# A minibinder against an ArsR family transcriptional regulator

The target was an ArsR family transcriptional regulator from Actinomycetota.

Target sequence: MTMTENGGDAAGQGLSAAACLFRAFGDPSRLTILQHLALGEHRVVDLTAHLGLAQSTVSKHLACLRDCGLVESRSEGRSSLFRLTHPAALLDVLAAAERVLVLTGDAVTLCPTTGAGTTPTSATPHDATEETPR

Starting binder sequence: SKSPEEIYKELAKKFPDELRDAIKKADGNFDDAVINLYSLKNKNEGFAEIFKKNGYEDEDDIANVKFKIVKELGIDELIKILQ

All structures and outcomes here were computed rather than measured, and real binding may differ.

## Helix 3 and the loop before it

The first mutant, Asp31Leu/Ser39Thr/Phe67Leu, was predicted to impair binding relative to the starting design. On binder helix 3, Asp31 had rested against target Val44 and hydrogen-bonded to Gln55 and the Ser80 backbone, while Ser39 had bonded to target Arg66 and Asp67. Phe67, on helix 5, had covered target Gln55 and Ser56. The mutant could not be placed reliably on the target. Losing the carboxylate at 31 was a plausible cause, though the substitutions were not tested separately. The starting design remained the parent.

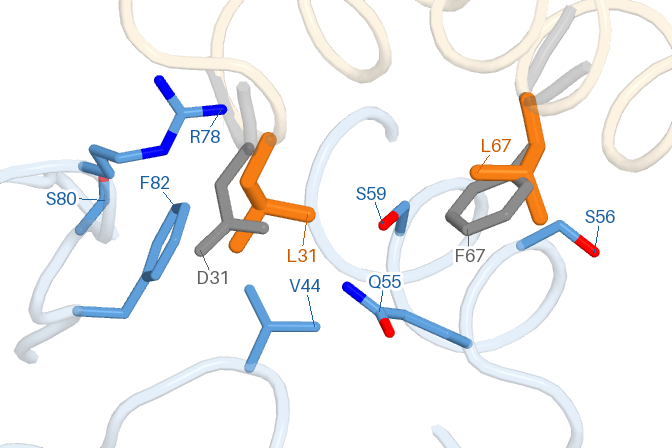
Asp31Leu and Phe67Leu overlaid on the parent's pose near target Val44, Gln55, Ser56 and Ser80, with old side chains gray, new ones orange and target residues blue. Throughout, dashed lines are the polar contacts of just the one model drawn; only those that persist from model to model count as bonds in the text.

Phe30Gly/Asp31Asn/Asp60Thr/Ala63Ile was also disfavored by the calculation and was dropped. In the parent, the Phe30 backbone had hydrogen-bonded to that of target Arg78, while on helix 5 Asp60 had formed a salt bridge with target Lys60 and Ala63 had touched the same lysine. Again no dependable pose emerged. Glycine may have loosened the start of helix 3, or the missing negative charges may have mattered.

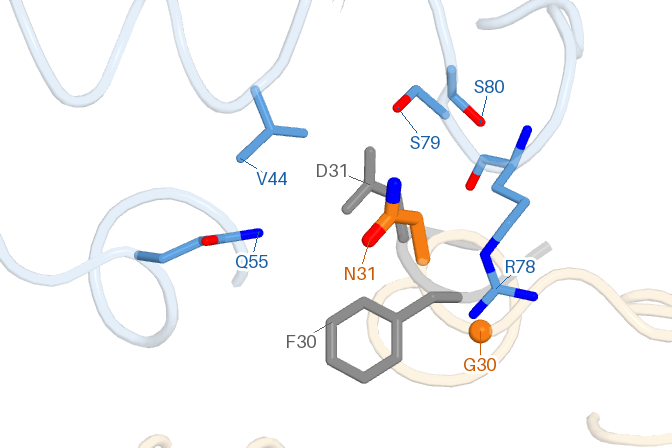
Asp31Asn and Phe30Gly overlaid on the parent's pose, near target Gln55, Arg78 and Ser80.

Asp32Glu, in helix 3, was predicted to improve binding. The aspartate had hydrogen-bonded to Ser75 and Ser80 on the target's strands. Glutamate kept the bond to Ser80, exchanged Ser75 for Ser73 and formed a salt bridge with target Arg66. That charge pair probably outweighed the hydrogen bonds lost from binder Asn29 to the target Arg78 backbone and from binder Ser39 to Arg66. This mutant became the parent.

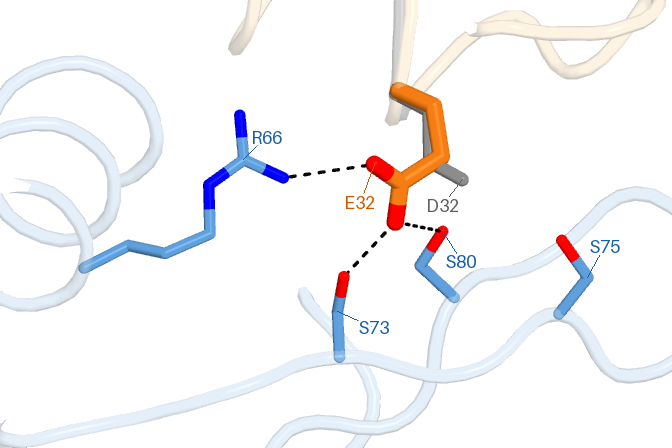
Asp32Glu with target Arg66, Ser73, Ser75 and Ser80.

Asn29Arg/Val34Glu/Tyr38Ile/Phe67Tyr brought a further predicted gain and was carried forward. In the binder's loop, Asn29 had hydrogen-bonded to target Ser75, Ser80 and the Ser79 backbone; arginine lay along these residues and Arg78, still bonding to Ser80. On helix 3, Val34 had only grazed target Ser59, whereas glutamate hydrogen-bonded to it and to Gln55. Ile38 added target Ser59 to the tyrosine's contacts with Lys60 and Ala63, and Tyr67 sat much as phenylalanine had. Binder Asp31 lost its bond to the Ser80 backbone, and Asn42 its bond to target Asp67. Broader coverage may have helped, but no single substitution could take the credit.

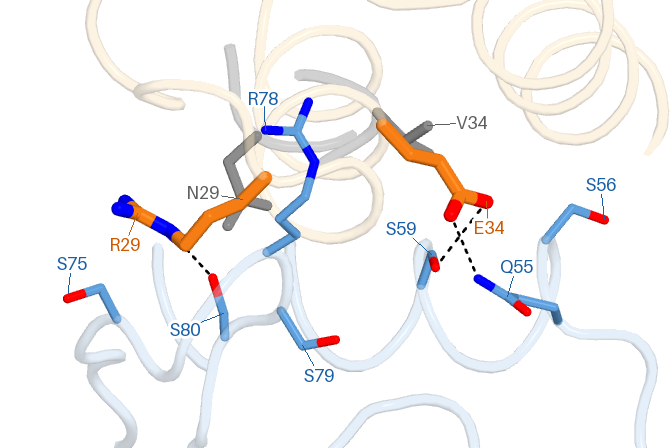
Asn29Arg and Val34Glu with target Gln55, Ser59, Ser75, Arg78, Ser79 and Ser80.

Arg29Trp produced a large predicted loss and was discarded. Where arginine had stretched along target Ser75 and Arg78 to Ser80, tryptophan left the binder without a well-defined placement. A rigid, bulky ring was presumably a poor substitute for a flexible chain with a hydrogen-bonding tip on this serine-rich surface.

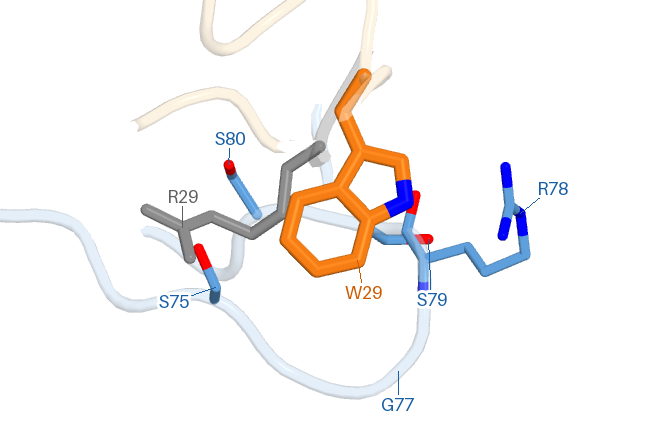
Arg29Trp beside target Ser75, Gly77, Arg78, Ser79 and Ser80.

## The periphery and the start of helix 3

The calculation favored Lys14Glu/Asn64Asp/Lys71Gln, which became the parent. Positions 14, in helix 1, and 71, in helix 5, had no persistent target contact before or after, and position 64 only brushed target Ser56. Binder Asp31 regained its bond to the target Ser80 backbone, while it and Glu34 both let go of target Gln55. These contacts did not readily explain the gain. Each substitution made the binder more negative, which might have suited a target site bearing Lys60, Arg66 and Arg78.

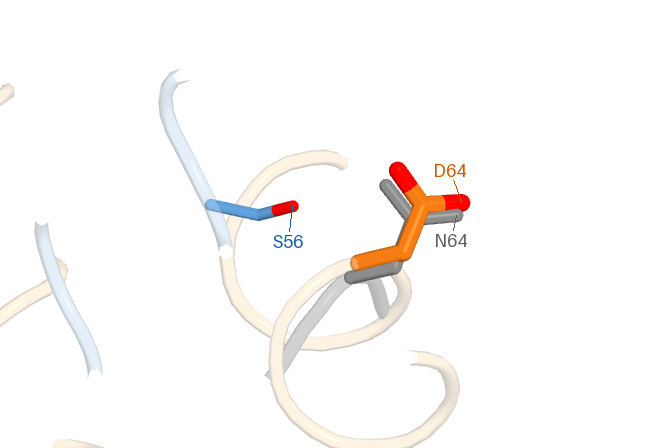
Asn64Asp beside target Ser56.

Phe30Met, at the start of helix 3, was predicted to improve binding and was kept. In this parent the phenylalanine had made no lasting target contact, and methionine merely skimmed target Arg78. Its neighbor Asp31 gained packing and a hydrogen bond with target Ser80, and binder Ala63 met target Lys60. Against that, Glu34 left target Ser59 and Lys43 lost a salt bridge to target Asp67. The benefit was probably indirect, perhaps because the more pliable side chain let the helix settle differently.

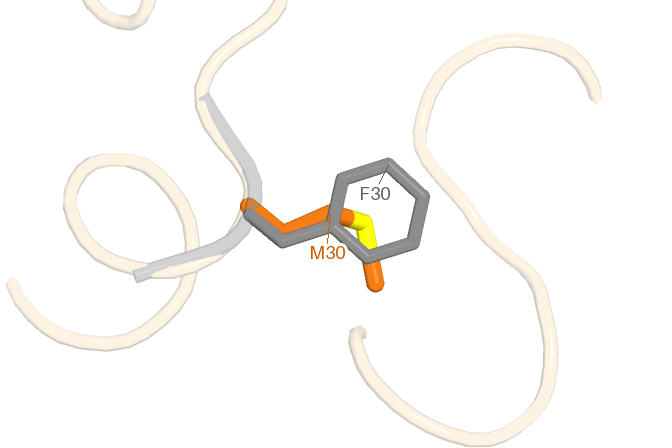
Phe30Met, with no target residue near enough to be drawn.

Arg29Lys was strongly disfavored, so arginine stayed in the loop. Lysine still lay against target Ser75, Arg78 and Ser79, but its hydrogen bond went to Ser75 instead of Ser80. Binder Asp31 also lost its newly gained contacts with Ser80, although Glu34 recovered target Gln55. Positive charge alone was evidently insufficient; the broad guanidinium group may have helped organize the network around Ser80.

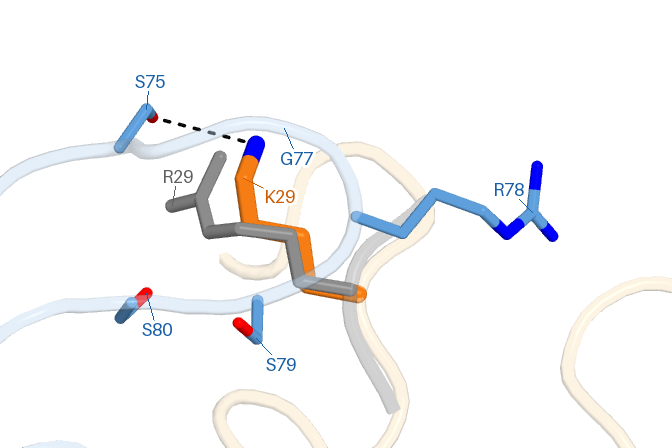
Arg29Lys with target Ser75, Arg78, Ser79 and Ser80.

Asp31Glu gave a predicted loss and was not retained. Aspartate had fitted against target Val44, Ser79 and Ser80, hydrogen-bonding to both the backbone and side chain of Ser80. Glutamate kept only the Val44 contact. Binder Arg29 gained packing with Ser80 and Glu34 a bond to target Gln55, without making up the difference. The extra methylene that had helped at 32 apparently carried this carboxylate past its partners.

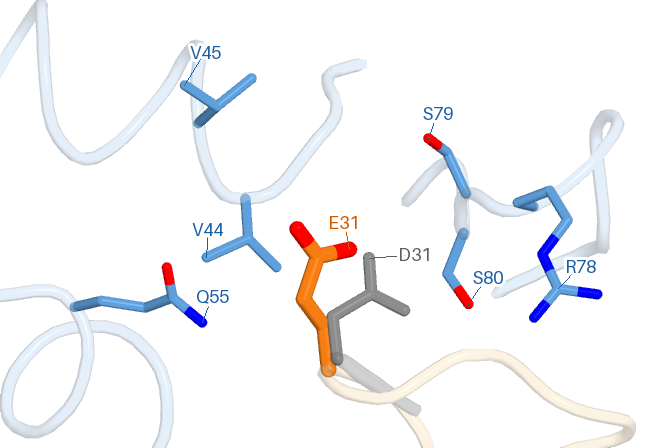
Asp31Glu near target Val44, Gln55, Ser79 and Ser80.

Arg20Lys/Arg29Asn/Tyr67Phe, which restored the starting residues at 29 and 67, was predicted to impair binding. Position 20, in helix 2, had no stable target contact either way. Asn29 bonded only to the target Ser79 backbone, and Phe67 kept target Gln55 and Ser56 but lost Ser59. Binder Asp31 gave up its bonds to Ser80 while gaining Gln55, and Asp64 bonded to Ser56. The weakened hydrogen bonding at Ser80 echoed the lysine mutant, making position 29 the likeliest, though unproven, cause. The parent was unchanged.

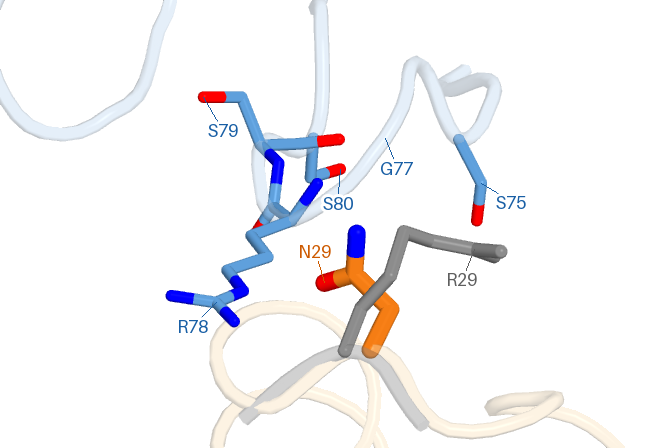
Arg29Asn alongside target Ser75, Arg78, Ser79 and Ser80.

## Helix 5 and the length of helix 3

Ala63Asp, in helix 5, left predicted binding about the same and was not adopted. Both side chains leaned on target Lys60, and the backbone of binder Asp60 gained a hydrogen bond to that lysine. The new carboxylate formed no salt bridge, suggesting that simply placing an acid near a lysine was not enough.

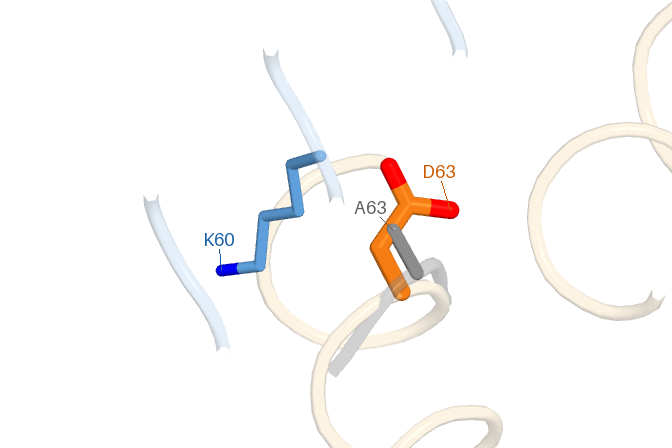
Ala63Asp beside target Lys60.

Lys66Ile, also in helix 5, was favored by the calculation and became the parent. Neither residue engaged the target consistently. Elsewhere, binder Glu34 recovered its hydrogen bonds to target Gln55 and Ser59, while target Lys60 lost its packing with binder Ala63 and a salt bridge with Asp64. Isoleucine may have shifted how the helices sat, or removing a positive charge may have helped; no direct contact accounted for the gain.

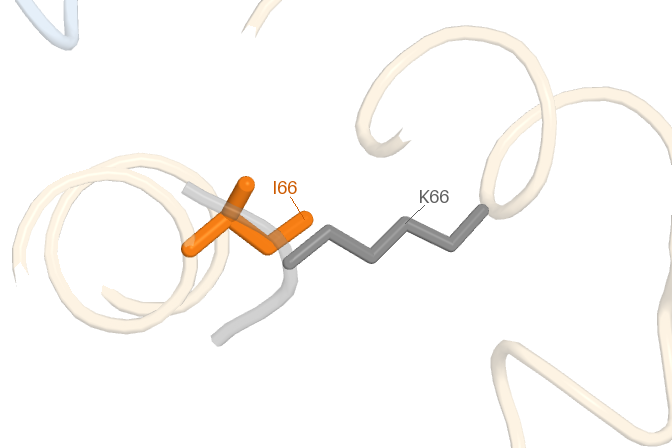
Lys66Ile, with no target residue close enough to show.

Glu32Asp/Ser39Gln/Lys43Glu/Asp64Glu caused a large predicted loss and was rejected. Asp32 retained the glutamate's target partners, Arg66, Ser73 and Ser80. Gln39 added bonds to target Arg66 and the target Ala63 backbone, and Glu64 bonded to target Ser56. However, charge reversal at 43 removed the salt bridge to target Asp67, binder Arg29 slipped off target Arg78 and Ser79, and Asp31 exchanged the Ser80 backbone for Gln55. The new hydrogen bonds apparently could not offset these disruptions, though the responsible substitution was not isolated.

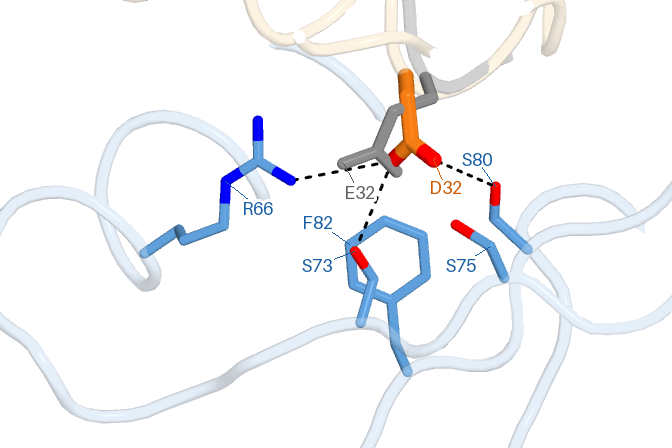
Glu32Asp with target Arg66, Ser73, Ser75, Ser80 and Phe82.

Glu34Asp, in helix 3, was essentially neutral in the calculation, and glutamate stayed. The shorter acid kept the hydrogen bond to target Ser59 but lost its packing there and its bond to Gln55, while binder Asp64 picked up a bond to target Ser56. Reaching Gln55 from this position thus seemed dispensable.

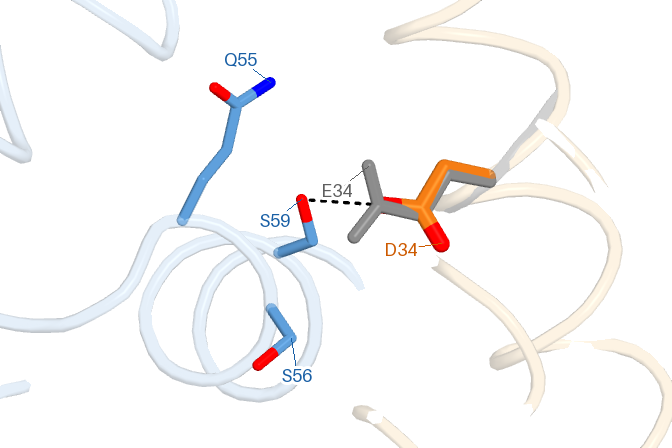
Glu34Asp near target Gln55, Ser56 and Ser59.

Lys43Met, further along helix 3, made no appreciable difference to predicted binding and was set aside. Methionine still touched target Asp67 but could not form the lysine's salt bridge, and binder Ser39 regained a hydrogen bond to target Arg66. Either the bridge contributed little or the new bond compensated for it.

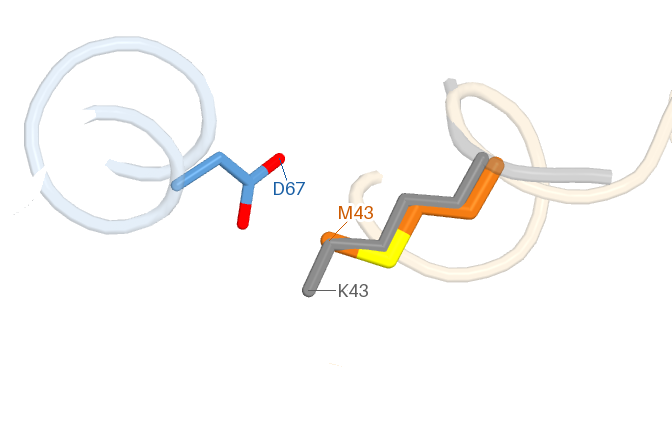
Lys43Met beside target Asp67.

Tyr67Gly was neither favored nor disfavored by the calculation, so the parent kept its tyrosine. The ring had lain over target Gln55 and Ser56, whereas glycine made no sustained contact. That the whole side chain could go suggested that this part of helix 5 contributed little.

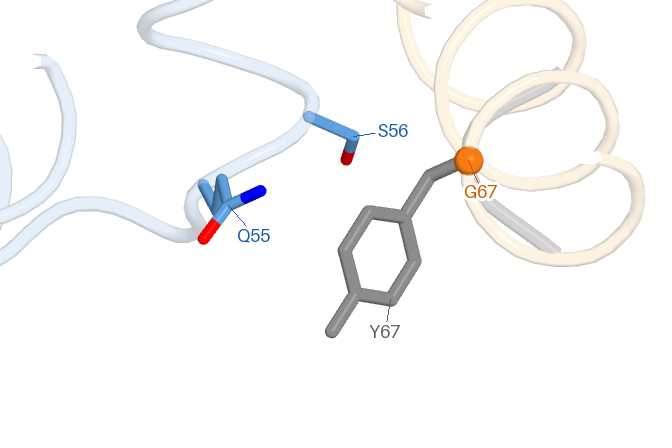
Tyr67Gly with target Gln55 and Ser56.

Tyr8Phe/Asp21Glu/Asp64Glu was predicted to bind about as well as the parent and was not carried forward. Positions 8 and 21, in helices 1 and 2, had no regular target contact in either form. Glu64 hydrogen-bonded to target Ser56, which aspartate had scarcely reached, to no evident benefit. This also made Asp64Glu unlikely to have caused the earlier large loss by itself.

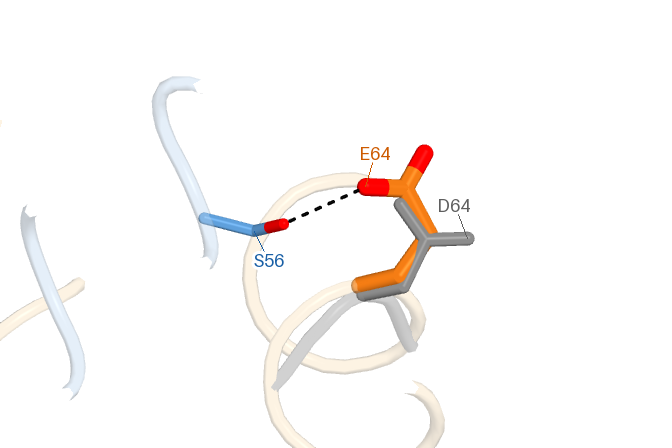
Asp64Glu beside target Ser56.

## The interface as a whole

The best design was the parent established by Lys66Ile. It carried Lys14Glu/Asn29Arg/Phe30Met/Asp32Glu/Val34Glu/Tyr38Ile/Asn64Asp/Lys66Ile/Phe67Tyr/Lys71Gln, had a confidently modelled interface, and was predicted to bind far better than the starting design.

Final binder sequence: SKSPEEIYKELAKEFPDELRDAIKKADGRMDEAEINLISLKNKNEGFAEIFKKNGYEDEDDIADVIYKIVQELGIDELIKILQ

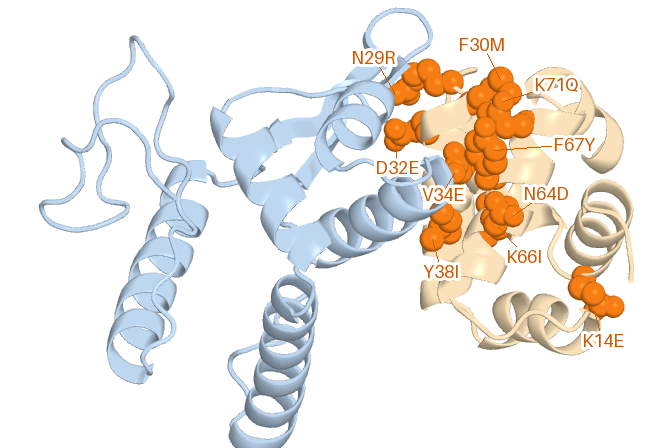
The final complex, with the target pale blue, the binder pale orange and side chains that differ from the start as orange spheres.

Above all, the predictions favored a precisely fitted polar network around target Ser80. That meant arginine at binder position 29, lying along target Ser75, Arg78 and Ser79; a short aspartate at 31, bonding to Ser80 and its backbone; and a longer glutamate at 32, linking Ser73 and Ser80 with Arg66. Methionine was preferred to phenylalanine at 30.

Along helix 3, the favored design set hydrophobic Ile35 against target Ser59, Leu62, Ala63 and Phe82, with Ile38 alongside. Binder Asn36 and Ser39 offered hydrogen bonds to target Arg66 and Asp67 respectively, and Asp60 on helix 5 paired with target Lys60. These roles rested mainly on the modelled structure, since 35 and 36 were never varied and the others never alone. Either acid served at 34, and single substitutions at 43, 63 and 67 were tolerated. Replacing lysines outside the interface accompanied predicted gains, although added negative charge did not always help.

The calculations argued against tryptophan or lysine at 29, glutamate at 31 and, less directly, asparagine at 29 or a neutral residue at 31. Near target Ser80, even conservative substitutions changed predicted binding, whereas extra hydrogen bonds at the rim brought no evident reward.